# A nanobody against a basic, partly greasy face of a DUF4325 protein

How does a binder grip a surface where greasy side chains lie among long, positively charged ones? That is the problem posed by this largely helical site on a DUF4325 domain-containing protein from unclassified Elusimicrobiota. Its arginines and lysine offer both charged tips to pair with and hydrocarbon stems to lean on.

Target sequence: MTSSDGIKTQLKIKDLCGRSTVTRQDGKKVYRVIIKHWDKVDRIEVDFGNLTIASVSFLDEAVGQLALRYTRNEFASKIKLCRITHRDKRLLNDIITSRYRQRRKKNRI

Starting nanobody: QVQLVESGGGSVQAGGSLRLSCAASGSTFFINTMGWFRQAPGKEREGVAALDVWGGNTYYADSVKGRFTVSLDNAKNTVYLQMNSLKPEDTALYYCAAALFPTRTPLSPSEYDYWGQGTQVTVSA

Backbone model:
């Protein structure tokens, strides 16, 4: 019986970045890893565990910028957020929404 | 930011009906689940009904199955709770809640990211 979830990869942010308090540059690193795997797997599980504080700049660089590159449906089907606090999830929702509005203004389609 | 505004609460006699509404506004783009919760004085908030916005699946607490119906008007970003055959034990402050991204336990308050202010439902014997 094959897995109904397909091929998945887990990205543990703390392990990738090596620190609990993450910076804008750490966000860019997370983004690059997500892009590297995007077409190779069905789902990317982005794990926010053991982070002390996720700043707006980190969230925007790591995940928010994906909205400028991928459609809402592509994002929703590919990205799963794990161990993210309600506060950070709400912040990311505002960031992603802003980026989709920005994309729509630049892109006539 | 997401704002949830409940309406439709009030007082009814046992056996009566009420329809609650919850209008969602703001950054609603990734709302996946809308839920109704209730809290009576001195008790913990409990899940009543929930709806998966994308898949259309509905979920009900055993205590309300067959009496309550949750539904969605996507055009208005509004979720409804039709409450029939109301009992005095349904008396509570009813909250609308929204969860970003898919959830596994739609009737668990801990899954929800946004909460309304609540609307009172009072059922007299």
């Amino acid at each position: 019986m094959t897995s109904s979830d397909g091929i998945k990869t887990q990205l543990k942010i703390k392990d990738l970045c090596g620190r609990s308090t993450v910076t804008r540059q750490d966000g860019k690193k997370v983004y690059r890893v997500i892009i590297k795997h995007w077409d190779k797997v069905d789902r990317i599980e982005v794990d926010f565990g053991n982070l002390t504080i996720a700043s707006v700049s980190f969230l925007d660089e790591a995940v928010g910028q994906l909205a400028l590159r991928y459609t809402r449906n592509e994002f929703a089907s590919k990205i799963k957020l794990c161990r993210i606090t309600h506060r950070d999830k709400r912040l990311l929702n505002d960031i992603i929404t802003s980026r989709y509005r920005q994309r729509r203004k630049k892109n006539r389609i | 930011q997401v704002q949830l505004v409940e309406s439709g609460g009030g007082s009814v006699q046992a056996g009566g009906s009420l329809r609650l509404s919850c209008a969602a506004s703001g950054s609603t783009f990734f709302i996946n689940t809308m839920g109704w919760f209730r809290q009576a004085p001195g008790k913990e908030r409990e899940g009543v009904a929930a709806l998966d916005v994308w898949g259309g699946n509905t979920y009900y607490a055993d205590s309300v199955k067959g009496r309550f119906t949750v539904s969605l008007d996507n055009a208005k970003n509004t979720v409804y709770l039709q409450m029939n055959s109301l009992k005095p034990e349904d008396t509570a402050l009813y909250y609308c809640a929204a969860a970003l991204f898919p959830t596994r336990t739609p009737l668990s308050p801990s899954e929800y990211d946004y909460w309304g202010q609540g609307t009172q439902v009072t059922v007299s014997a």

Every structure and binding effect here comes from computation, not experiment. Residues are numbered sequentially along each chain, without an antibody scheme. Mutations are always in the nanobody, whose binding loops are CDR1, CDR2 and CDR3. Each variant is compared with the template, the best design so far, and its mutations carry forward only if it ranks better.

## The aromatic residues of CDR3

What happens when p.Phe101Tyr adds a hydroxyl and p.Tyr112Phe removes one? Binder Phe101 rests on target Phe75, Leu81 and Lys89, while binder Tyr112 grazes target His86.

Result: The variant ranks worse. Both rings keep their partners, and binder Phe29 gains target Thr97, so the contacts don't explain the drop. A hydroxyl may be costly in the greasy surroundings of position 101.

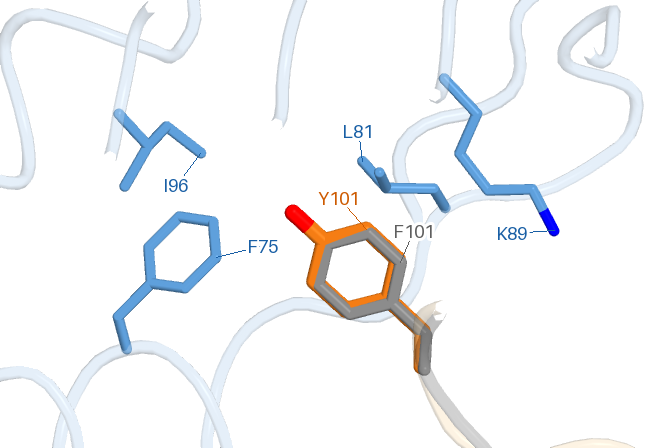
The p.Phe101Tyr mutation beside target Phe75, Leu81, Lys89 and Ile96, with the old side chain gray, the new one orange and target residues blue. Throughout, dashed lines are the polar contacts of just the one model drawn; the text counts only contacts that most of the models share.

How does p.Tyr114Gln fare? The binder's tyrosine lies against target Arg90 and hydrogen-bonds to target Asn93.

Result: It is predicted to bind far worse, with no reliable pose. Glutamine can hydrogen-bond, but probably offers the arginine too little nonpolar surface.

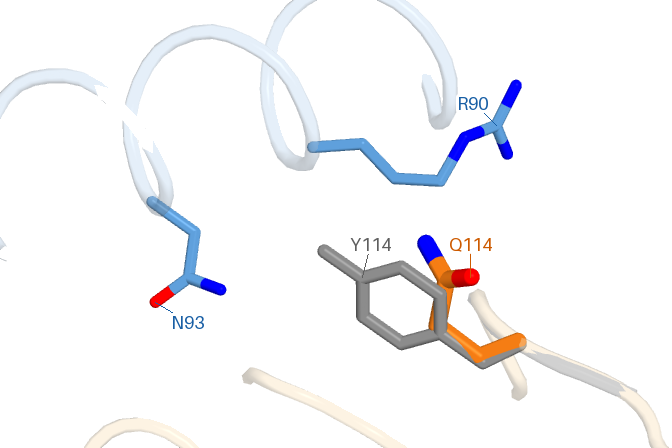
The p.Tyr114Gln variant laid onto the template's pose, near target Arg90 and Asn93.

What about p.Tyr114Lys, which puts a long, charged chain where the ring meets target Arg90 and Asn93?

Result: This variant comes out far behind in the prediction, and its placement is uncertain. Repulsion from the arginine may compound the lost packing.

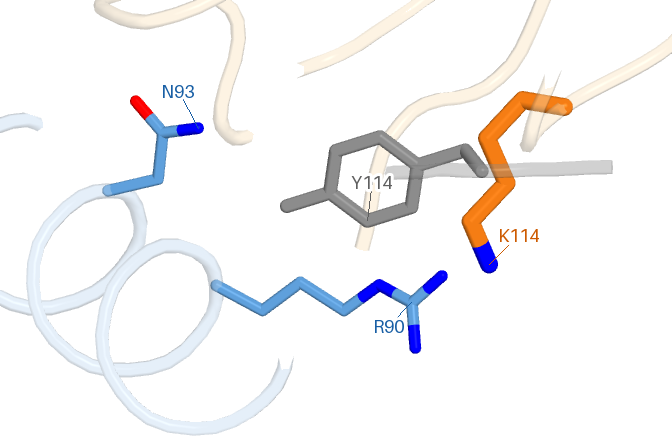
The p.Tyr114Lys mutation with target Arg90 and Asn93.

## CDR1, CDR2 and their CDR3 neighbors

What do p.Phe30Ile and p.Glu111Tyr do together? Binder Phe30 nestles among target Arg72, Phe75, Ile96 and Tyr100, whereas binder Glu111 only brushes target His86.

Result: The pair badly underperforms in silico, leaving no trustworthy complex. Losing the well-surrounded ring is the likelier cause, though removing an acid near a basic surface could also matter.

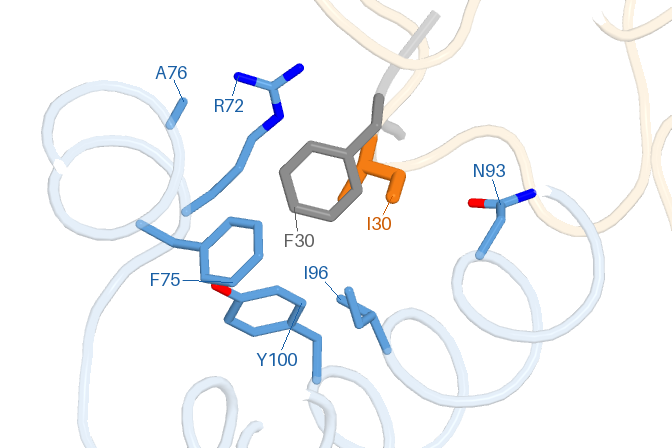
The p.Phe30Ile mutation among target Arg72, Phe75, Ile96 and Tyr100.

Does combining p.Trp54Phe with p.Ser110Lys matter? Binder Trp54 leans on target Arg72, and the backbone of binder Ser110 hydrogen-bonds to target His86.

Result: The variant ranks about level, so the template stays. Phe54 has no consistent target contact, while Lys110 keeps the hydrogen bond, presumably because a backbone bond needs no particular side chain.

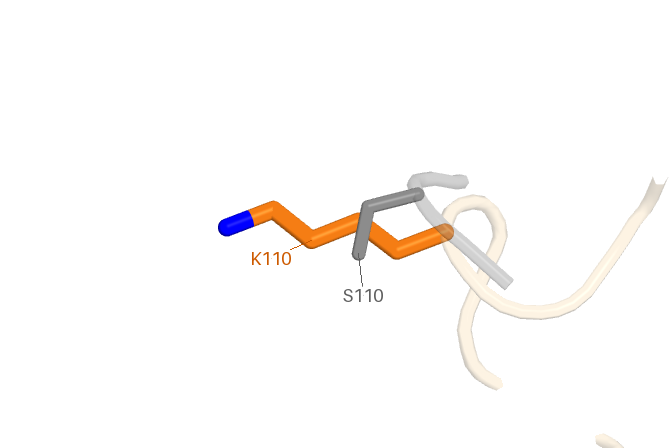
The p.Ser110Lys mutation, with no target residue close enough to be drawn.

What if p.Trp54Arg joins p.Tyr114Asp? These replace the binder rings lying on target Arg72 and Arg90, respectively, the second also bonded to target Asn93.

Result: The variant is far inferior by the score and has no dependable pose. Arg54 would face a like charge, and Asp114, despite its complementary charge, offers little packing surface. Either could be responsible.

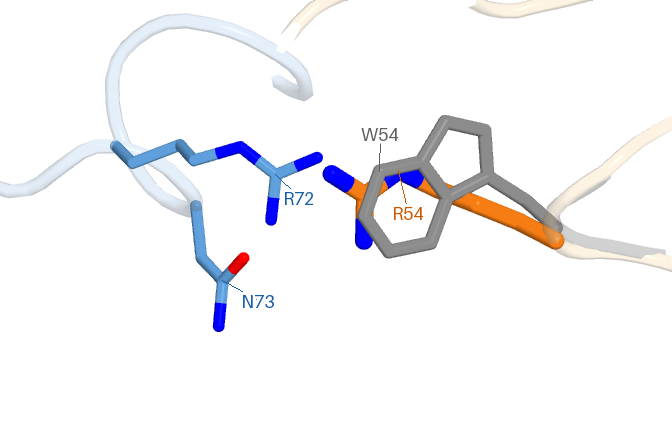
The p.Trp54Arg mutation laid onto the template's pose, near target Arg72 and Asn73.

How does the interface respond to p.Phe29Pro with p.Tyr112Leu? Binder Phe29 contacts target Arg72 and Tyr100, with a backbone hydrogen bond to the arginine. Binder Tyr112 skims target His86.

Result: Predicted binding is worse. The nanobody shifts, leaving Pro29 just grazing target Arg90 and Asn93, and Leu112 without a steady partner. Binder Phe101 gains target Leu92, Asn93 and Ile96, but binder Gln1 and Ser27 lose their hydrogen bonds to target Asp94 and Asn93. Proline's rigid backbone may distort CDR1.

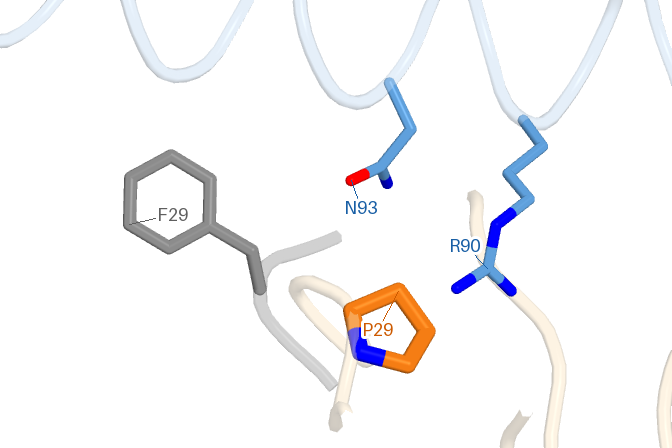
The p.Phe29Pro mutation near target Arg90 and Asn93, with the old binder laid onto the new pose.

What comes of two enlargements, p.Phe30Trp and p.Asp113Glu? Binder Phe30 sits among target Arg72, Phe75, Ile96 and Tyr100. Binder Asp113 packs and forms a salt bridge with target Lys89, hydrogen-bonds to target His86, and bonds through its backbone to target Arg90.

Result: The variant ranks far worse, and no convincing pose emerges. Each mutation keeps its chemical class, which suggests that size matters at one or both positions.

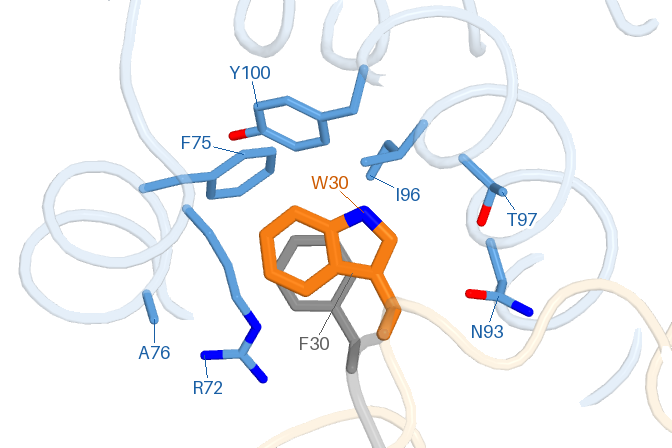
The p.Phe30Trp mutation among target Arg72, Phe75, Ile96 and Tyr100.

Where do p.Phe29Val and p.Leu100Asp lead? Binder Phe29 lies on target Arg72 and Tyr100, and binder Leu100 on target Lys89 and Asn93.

Result: The pair falls far behind in the prediction, without a settled placement. Valine may be too short, or the lysine's stem may need a greasy neighbor rather than an acid.

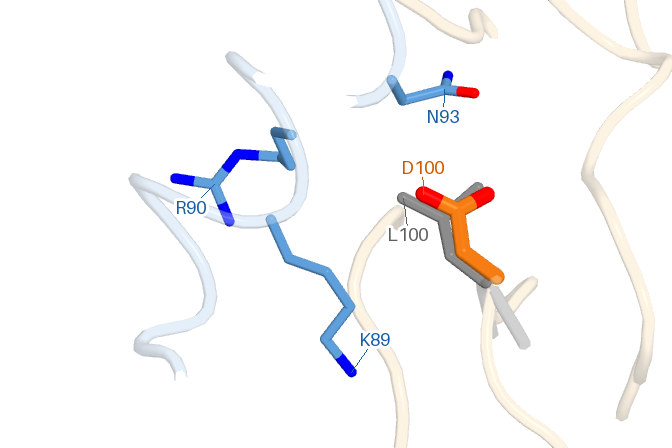
The p.Leu100Asp mutation laid onto the template's pose, near target Lys89, Arg90 and Asn93.

## The rim and the core

What is the effect of p.Trp54Gln with p.Pro106Thr? Binder Trp54 rests on target Arg72, while binder Pro106 has no regular target contact.

Result: The variant outperforms the template in silico and replaces it. Neither new residue touches the target steadily, so direct contacts don't explain the gain. Binder Phe101 now also reaches target Asn93 and Ile96, perhaps because CDR3 settles differently.

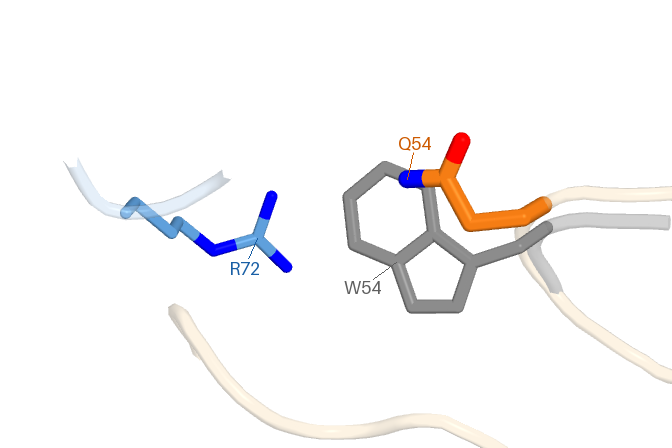
The p.Trp54Gln mutation beside target Arg72.

How do two leucines, p.Phe101Leu and p.Asp113Leu, compare? Binder Phe101 touches target Phe75, Leu81, Lys89, Asn93 and Ile96, and binder Asp113 ties together target His86, Lys89 and Arg90.

Result: They are predicted to bind far worse, with no credible pose. Leucine can neither match the ring's breadth nor make a salt bridge, and both losses may count.

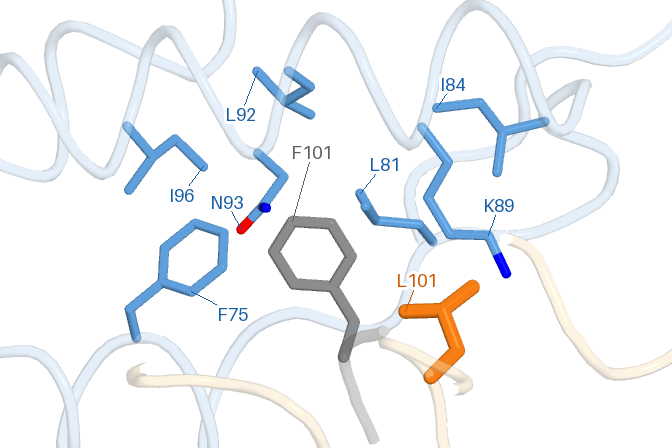
The p.Phe101Leu mutation laid onto the template's pose, among target Phe75, Leu81, Lys89 and Ile96.

And the short, branched pair p.Phe30Val and p.Asp113Thr? These alter the binder's ring beside target Phe75 and Ile96 and its salt bridge to target Lys89.

Result: The variant ranks far lower and cannot be placed with confidence. Valine probably leaves a gap, and threonine has no charge to offer the lysine.

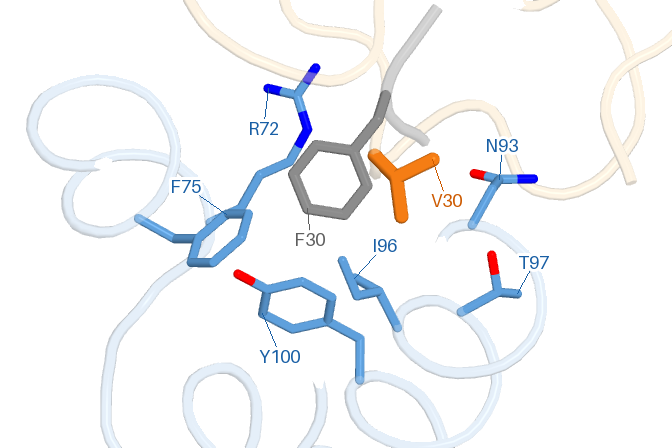
The p.Phe30Val mutation among target Arg72, Phe75, Ile96 and Tyr100.

What does p.Phe30Ile do alongside p.Leu100His? Binder Phe30 lies between target Arg72, Phe75, Ile96 and Tyr100, while binder Leu100 covers target Lys89 and Asn93.

Result: By the score this pair is far inferior, and its pose is unresolved. Both variants containing Ile30 fare poorly, casting suspicion on it, though the polar histidine may contribute.

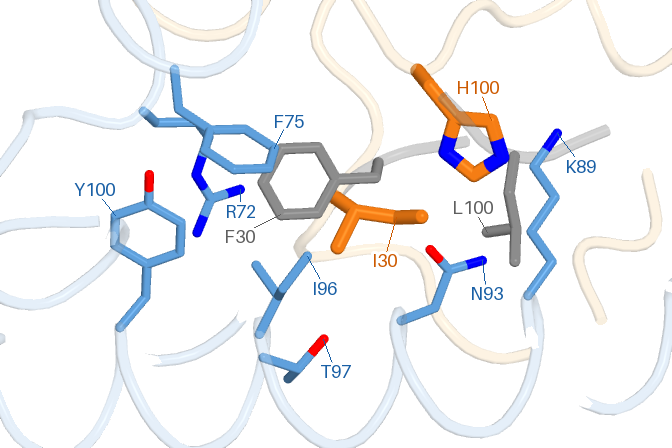
The p.Phe30Ile and p.Leu100His mutations near target Phe75, Lys89, Asn93 and Ile96.

What does p.Asp113Asn do alone? It keeps the shape but removes the charge of the binder residue that engages target His86, Lys89 and Arg90.

Result: The variant underperforms in silico. Asn113 keeps the hydrogen bond to target His86 but loses the Lys89 and Arg90 contacts. The charge apparently helps hold this stretch of loop against the target.

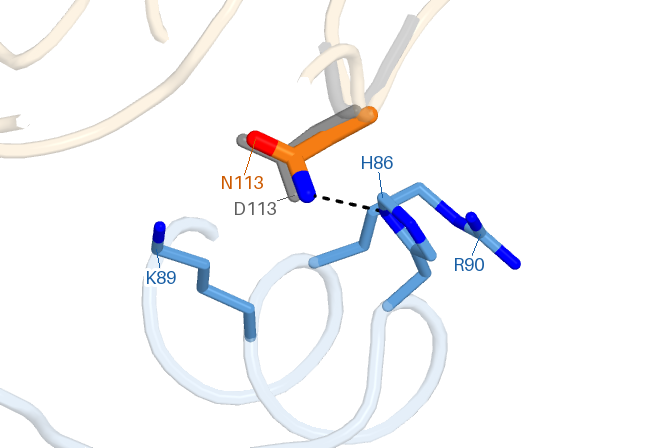
The p.Asp113Asn mutation with target His86, Lys89 and Arg90.

## Along the target's arginines

How is p.Gly26Trp received? Binder Gly26 makes only glancing contact with target Arg101.

Result: Predicted binding is far worse, and the pose becomes uncertain. There may be no room for tryptophan, or CDR1 may need glycine's backbone freedom.

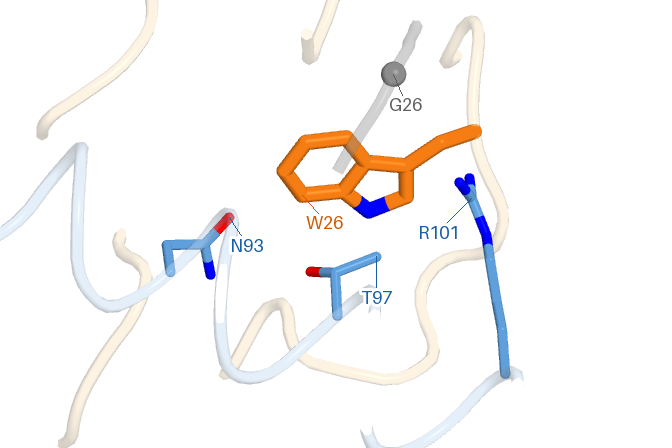
The p.Gly26Trp mutation near target Asn93, Thr97 and Arg101.

What follows from p.Phe29Leu with p.Tyr114Val? In this template, binder Phe29 only packs against target Arg72. Binder Tyr114 lies on target Arg90 and hydrogen-bonds to target Asn93.

Result: The variant comes out ahead in the prediction and becomes the template. Leu29 contacts target Arg72 and Tyr100 and restores the backbone hydrogen bond to the arginine. Val114 still rests on target Arg90 but has no bond to Asn93. Given the glutamine, lysine and aspartate variants, position 114 seems to need nonpolar surface more than that bond, although neither mutation can be credited alone.

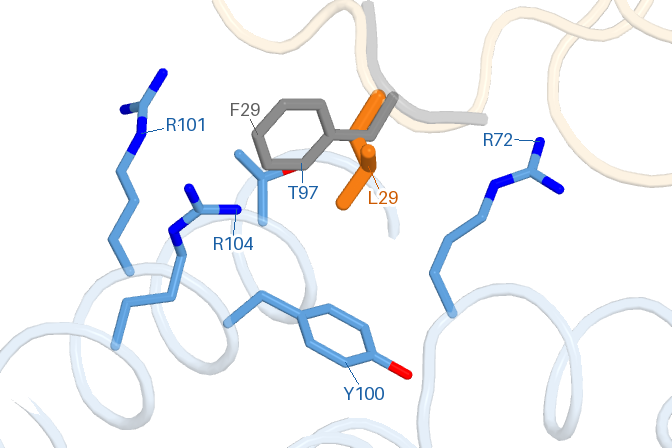
The p.Phe29Leu mutation near target Arg72, Thr97 and Tyr100.

What happens with p.Leu100Glu and p.Asp113His, which move an acid along CDR3? Binder Leu100 now packs against target Lys89, Arg90 and Asn93, with a backbone bond to the lysine. Binder Asp113 salt-bridges that same lysine.

Result: The variant ranks far worse and yields no firm pose. An acid at position 100 apparently cannot make up for the lost packing and original salt bridge.

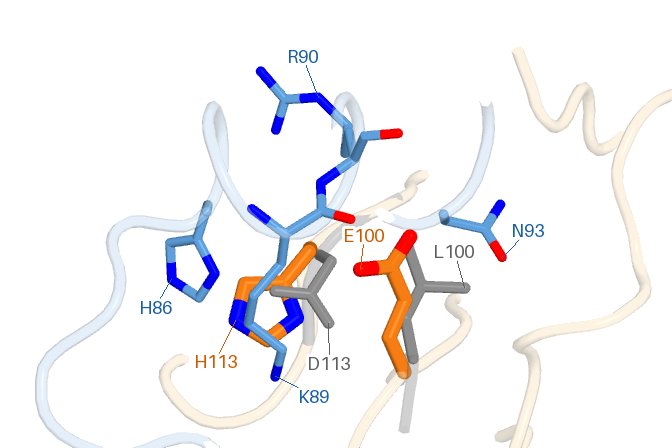
The p.Leu100Glu and p.Asp113His mutations laid onto the template's pose, near target His86, Lys89, Arg90 and Asn93.

How does p.Phe101Val perform alone? The binder's ring now spans target Phe75, Leu81, Lys89, Leu92, Asn93 and Ile96.

Result: It trails far behind in silico, with no reliable placement. Valine is nonpolar but probably too small to fill this pocket.

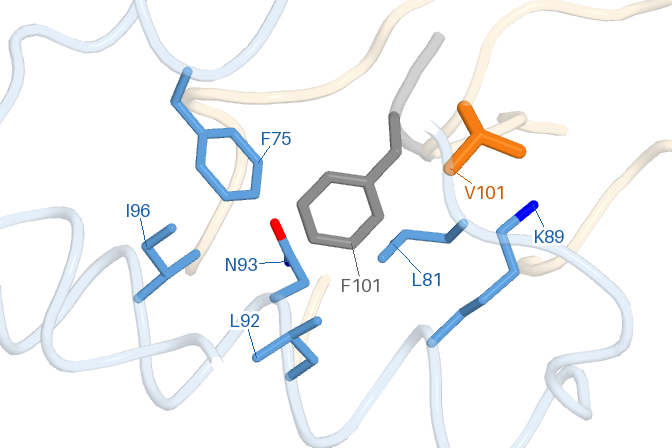
The p.Phe101Val mutation laid onto the template's pose, among target Phe75, Leu81, Leu92 and Ile96.

What does p.Gln54Phe change? Binder Gln54 scarcely reaches target Arg72.

Result: The variant is predicted to bind better and takes over as template. Phe54 packs against the arginine, plausibly with a cation–π attraction. Earlier, paired with p.Ser110Lys, it made no steady contact and gave no gain, so its value seems to depend on context.

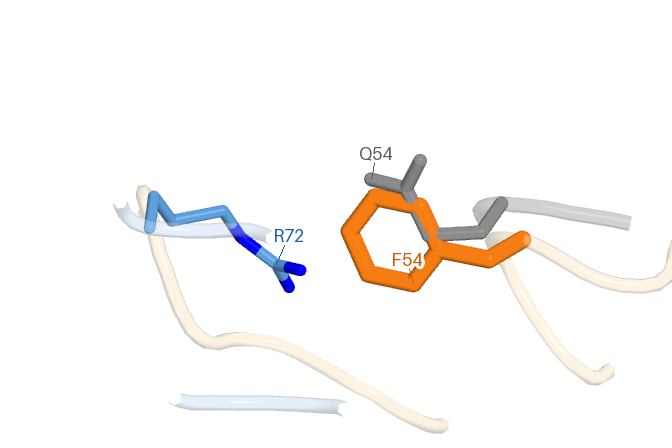
The p.Gln54Phe mutation beside target Arg72.

## What this target wants

The best design carries p.Phe29Leu, p.Trp54Phe, p.Pro106Thr and p.Tyr114Val. It ranks far better than the start, and its interface is predicted with confidence.

Final nanobody: QVQLVESGGGSVQAGGSLRLSCAASGSTLFINTMGWFRQAPGKEREGVAALDVFGGNTYYADSVKGRFTVSLDNAKNTVYLQMNSLKPEDTALYYCAAALFPTRTTLSPSEYDVWGQGTQVTVSA

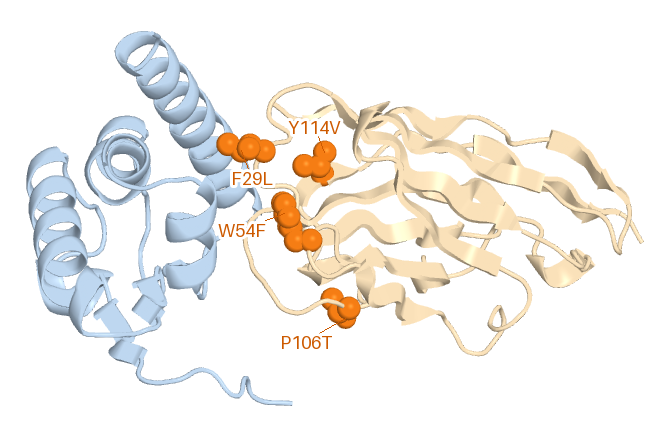
The final complex, with the target pale blue, the binder pale orange and the side chains that differ from the start as orange spheres.

The predictions favor two phenylalanine anchors on the binder: Phe101 in the pocket around target Phe75, Leu81 and Leu92, and Phe30 against target Arg72, Phe75, Ile96 and Tyr100. They also favor binder Asp113, whose charge pairs with target Lys89.

Elsewhere, the target's basic residues seem to prefer nonpolar neighbors: binder Leu29 and Phe54 on target Arg72, Leu100 on target Lys89 and Arg90, and Val114 on target Arg90. Hydrogen bonds from binder Gln1, Ser27 and Ser110 complete the edges. The evidence for binder positions 29, 30 and 100 comes only from paired mutations.

The predictions argue against resizing either anchor, neutralizing Asp113, placing tryptophan at 26 or proline at 29, and putting polar or charged side chains at 100 or 114. On this positive surface, they favor one well-placed acid surrounded by close nonpolar packing.